Scientist: What surface does this 70-residue minibinder cover on its target, a Knr4/Smi1-like domain-containing protein from Streptosporangiaceae?

The target is: MSPQYAWSERFPARHAETQSSAHQPVSPLGDLYPPATEAEVRELEERLDVELPPSYRQFLLVANGRGNADDCCLLRAKEVGWLRDVDPSIAKSWSEPKPVNSWSVPDELYFVYGLEQDSIRYRGEYVPDTLLIGYWDDGVALLNPCVRTAEGEWEAWYLAPWLPGAHRYRSFWDLAMDELRMQYSR

The starting binder is: FHIKAETAEELLDEAYEVLETGEISDEDLDAWVEAMIEKAKIIYKDISPKEYQRGLKEVVDILNLIALSQ

Colleague: Its second and third helices cover a short target helix, P99 to N101, and target loops around I120 and W162. All structures and binding changes here are computed predictions, not measurements. Each mutant is compared with the template, the best design so far.

Scientist: Binder K57 hydrogen-bonds to the backbone of target P161, and binder N64 to target N101 and the V100 backbone. Does K57G with N64L sacrifice binding strength?

Colleague: Yes, predicted strength falls sharply, and no reliable bound arrangement emerges. Neither replacement can make those side-chain hydrogen bonds, and glycine may also loosen the helix.

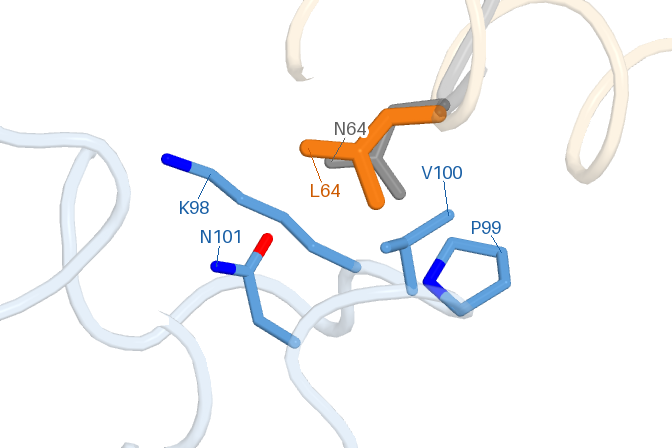
N64L laid onto the template's pose near target K98 to N101, with the old side chain gray, the new one orange and target residues blue. Only one of the repeated predictions is pictured each time, with dashes for its possible hydrogen bonds; the description keeps to bonds found in a majority of the models.

Scientist: Binder Q53 hydrogen-bonds to target S119 and lies against W162, L163 and P164; binder I66 has no lasting contact. Do Q53Y and I66V cost us anything?

Colleague: No, predicted binding holds, and the template stays. Tyrosine keeps those neighbors and hydrogen-bonds to target H167 instead, perhaps an even trade, although binder K57 loses its bond to the target backbone.

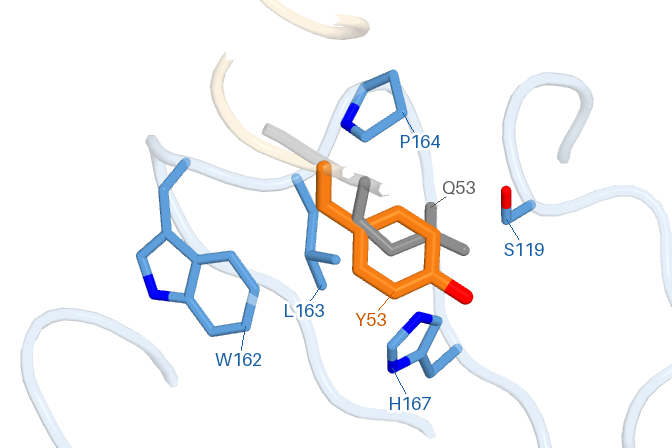
Q53Y among target S119, W162, L163, P164 and H167.

Scientist: Binder L63 only grazes target V100, beside the hydrogen bonds of binder N64. Are L63M and N64I likely to make the binder stickier?

Colleague: No, likely less sticky. Methionine remains marginal, while isoleucine touches target V100 without either hydrogen bond. Nonpolar contact alone seems a poor replacement for the amide.

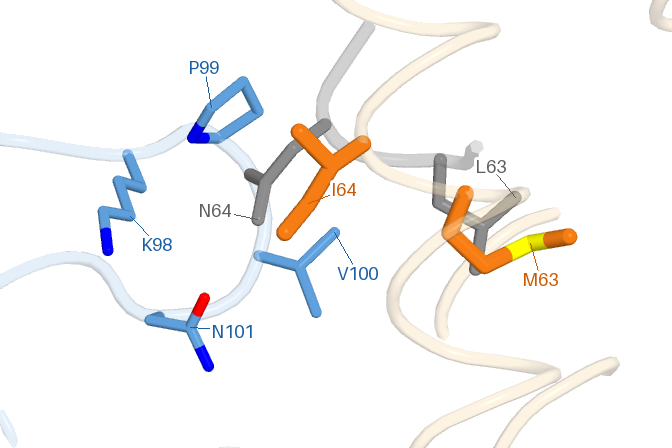
N64I and L63M beside target K98 to N101.

Scientist: Binder R54 rests against target W162. How would R54D, with N64S at that hydrogen-bonding position, change the interaction?

Colleague: It would weaken it greatly, by prediction. Aspartate loses target W162, and serine, probably too short, only brushes target P99 and V100. Binder K50 also loses its salt bridge to target D137, and binder Q53 its bond to target S119.

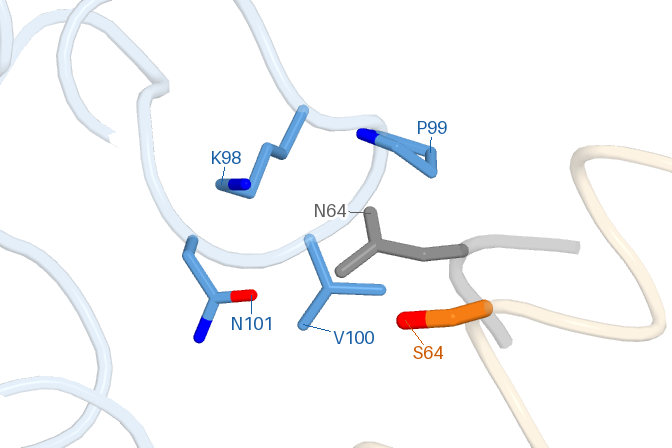
N64S beside target K98 to N101.

Scientist: What's the likely effect of R54D with L63K, replacing the residues that meet target W162 and skim V100?

Colleague: Likely a large loss in binding, with no dependable pose to inspect. Both mutants carrying R54D fare badly, suggesting that a short, negative side chain suits the tryptophan poorly, but neither isolates it.

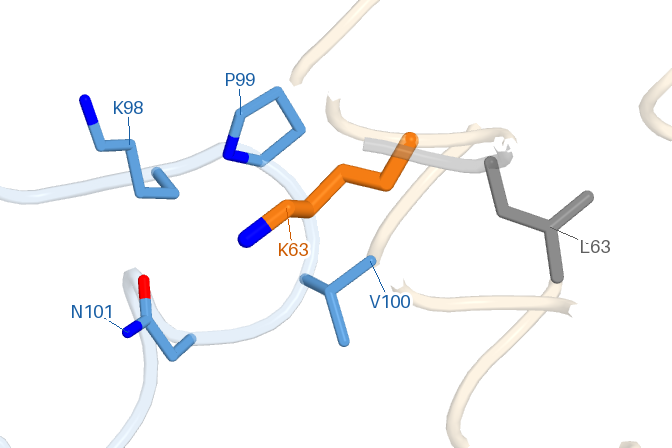
L63K near target K98 to N101.

Scientist: Binder W32 has no stable target contact, unlike R54 on target W162. Does W32F with R54K sacrifice binding strength?

Colleague: No, predicted strength improves, and this becomes the template. Lysine stays against target W162, preserving a long, positive side chain beside the ring, while phenylalanine makes no lasting contact. The contacts don't explain the gain or show which substitution supplies it.

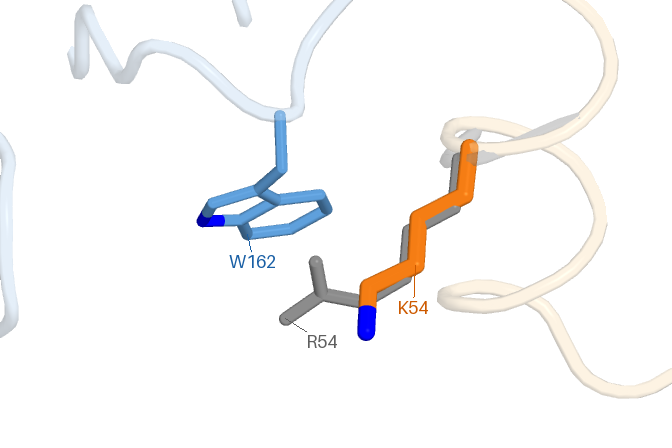
R54K beside target W162.

Scientist: Do Q53F and L63V cost us anything, given the glutamine's bond to target S119 and the leucine's faint touch on target V100?

Colleague: Yes, binding is predicted to drop. Valine now sits against target V100, and phenylalanine reaches target H167 but cannot hydrogen-bond through its ring, which may matter. Binder I37 and L56 also lose their contacts with target I120 and P164.

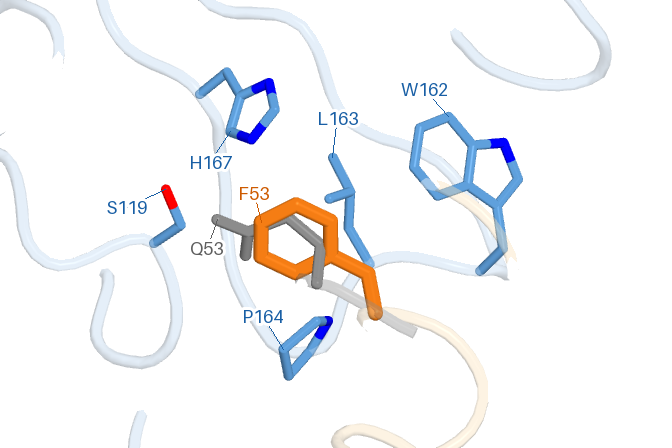
Q53F among target S119, W162, L163, P164 and H167.

Scientist: Binder E27 has no regular target partner, while Q53 has its bond to target S119. Are E27D and Q53K likely to make the binder stickier?

Colleague: No, likely less sticky. Lysine touches target W162 and L163 but lacks that bond, and binder positions 53, 56 and 60 all lose target P164. The fit against this loop seems to suffer.

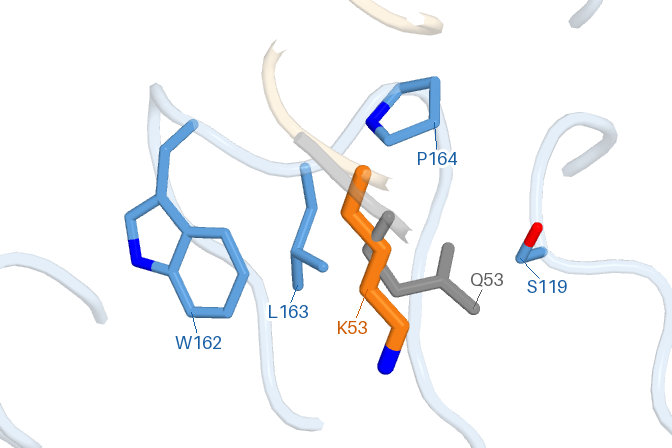
Q53K among target S119, W162, L163 and P164.

Scientist: Neither D30, in the binder's second helix, nor I47, in a binder loop, consistently touches the target. How would D30E and I47L change the interaction?

Colleague: They are predicted to strengthen it greatly, and both join the template. Binder E30 and V33 now meet target W103, while binder L47 still has no regular contact. Glutamate's extra carbon may help extend the interface, though I47L could contribute indirectly.

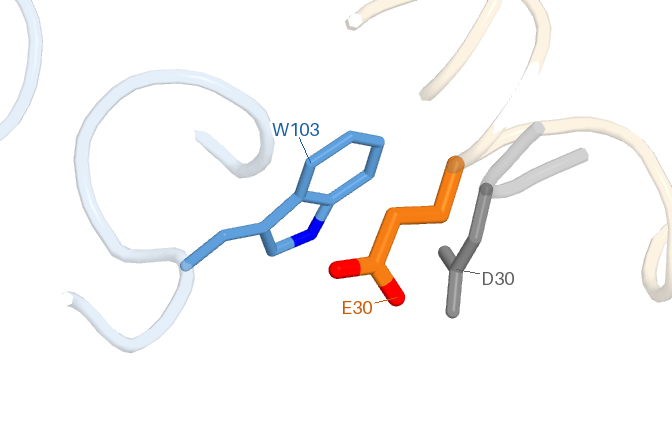
D30E beside target W103.

Scientist: Here binder Q53 still bonds to target S119, and binder L63 skims target V100. What's the likely effect of Q53N with L63Y?

Colleague: Likely a large loss in binding. Asparagine lies against target W162, L163 and P164 but misses S119, plausibly because it is shorter. Tyrosine hardly engages the target, though its bulk could also play a part.

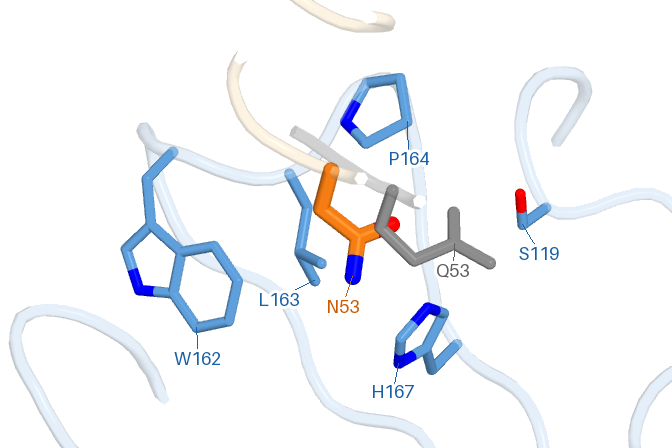
Q53N among target S119, W162, L163, P164 and H167.

Scientist: Binder E30 leans on target W103, and binder K50 on target W162. Do E30Q and K50I sacrifice binding strength?

Colleague: No, predicted strength is preserved, and the template is unchanged. Glutamine keeps target W103, while isoleucine touches target W162 and M182. Neither position appears to need its charge.

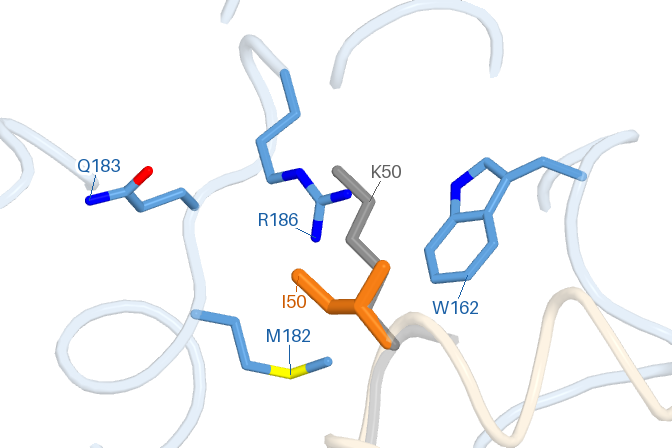
K50I near target W162, M182, Q183 and R186.

Scientist: Binder V60 nestles against target I120 and P164. Does V60E cost us anything when paired with E30D, which shortens the residue on target W103?

Colleague: Yes, predicted binding falls steeply. Binder positions 30 and 33 lose target W103, and binder E34 loses its salt bridge to target R121. Binder E60 keeps valine's neighbors and bonds to the backbone of target G165, but a charge among nonpolar groups is probably costly. Either substitution could be responsible.

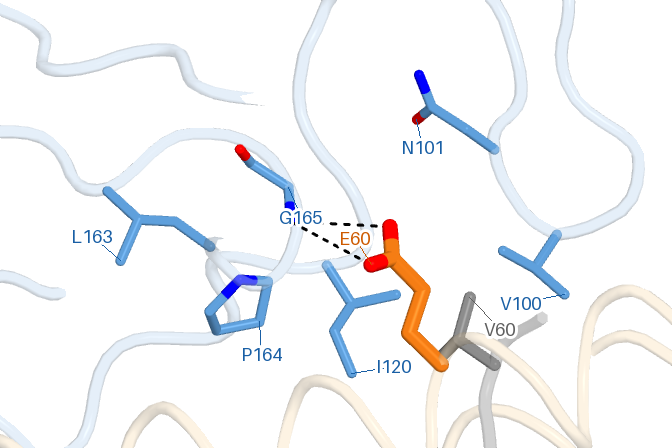
V60E near target V100, I120, P164 and G165.

Scientist: At opposite ends of the third helix, binder P49 touches target L115, and binder L68 touches target P99. Are P49A and L68M likely to make the binder stickier?

Colleague: No, binding is likely unchanged, so neither is kept. Alanine gives up target L115 and just grazes M182, while methionine retains target P99. Both ends seem tolerant.

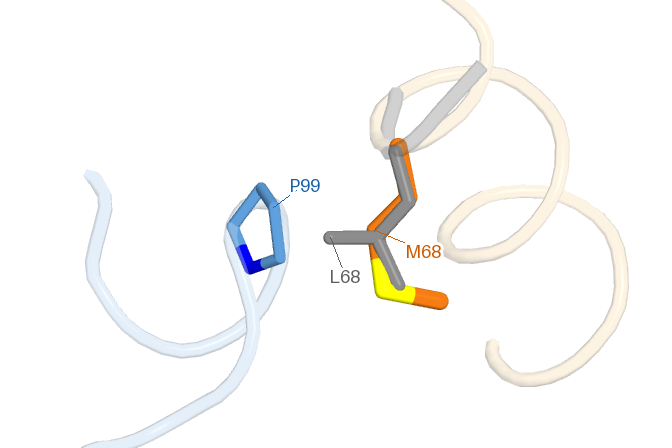
L68M beside target P99.

Scientist: With binder K50 against target W162 and binder Q53 bonded to target S119, how would K50R and Q53Y change the interaction?

Colleague: They likely wouldn't change it, and the template stands. Tyrosine again bonds to target H167. Arginine forms a salt bridge with target D137 but approaches the positive target R186, and binder E34 loses its salt bridge. These effects may cancel.

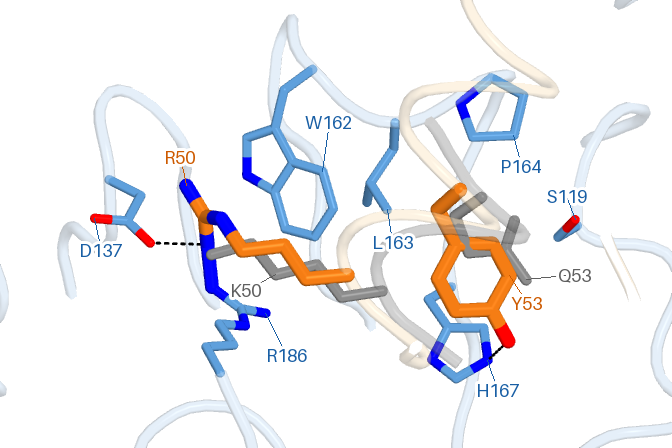
Q53Y and K50R near target S119, D137, W162, H167 and R186.

Scientist: Binder K57 still bonds to the backbone of target P161, and binder N64 to target V100 and N101. What's the likely effect of K57I with N64Q?

Colleague: Likely a large loss in binding, and the binder cannot be placed with confidence. Isoleucine lacks lysine's hydrogen-bond donor, and glutamine may put its amide too far out. Their effects can't be separated.

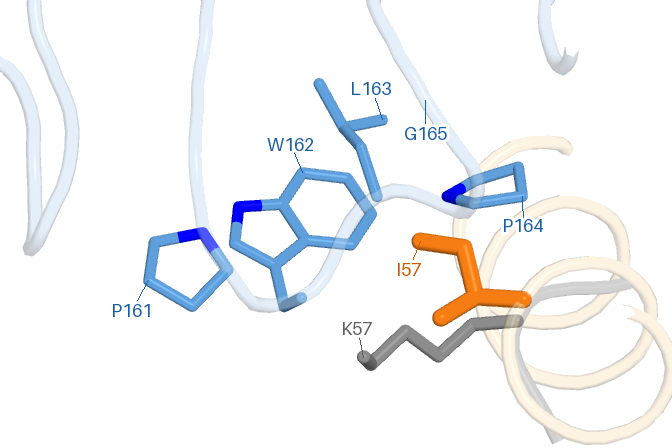
K57I laid onto the template's pose beside target P161 to G165.

Scientist: Which design ranks highest overall?

Colleague: The one carrying D30E, W32F, I47L and R54K. Its interface is modelled confidently, and its predicted binding is far better than the starting binder's.

Its sequence is: FHIKAETAEELLDEAYEVLETGEISDEDLEAFVEAMIEKAKIIYKDLSPKEYQKGLKEVVDILNLIALSQ

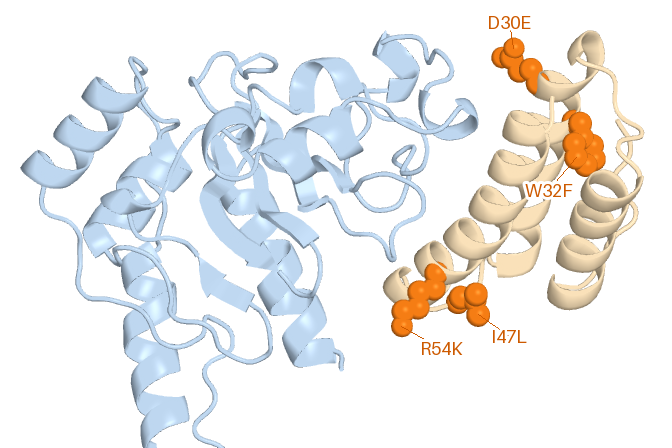
The whole final complex, with the target pale blue, the binder pale orange and side chains that differ from the start as orange spheres.

Scientist: What does this target want from a binder?

Colleague: The predictions favor well-placed hydrogen bonds along the binder's third helix: K57 to the backbone of target P161, N64 to target V100 and N101, and glutamine or tyrosine at 53, reaching target S119 or H167 respectively. They favor nonpolar V60 against target I120 and P164, and lysine at 54 against target W162. On the second helix, they favor V33 and glutamate or glutamine at 30 against target W103.

Binder positions 49, 50 and 68 look more forgiving. The predictions argue against replacing K57 or N64, and against aspartate at 30 or 54, glutamate at 60, and phenylalanine, lysine or asparagine at 53. Every mutant altering binder L63 also ranks lower. Because the substitutions come in pairs, each preference for a single position remains an inference.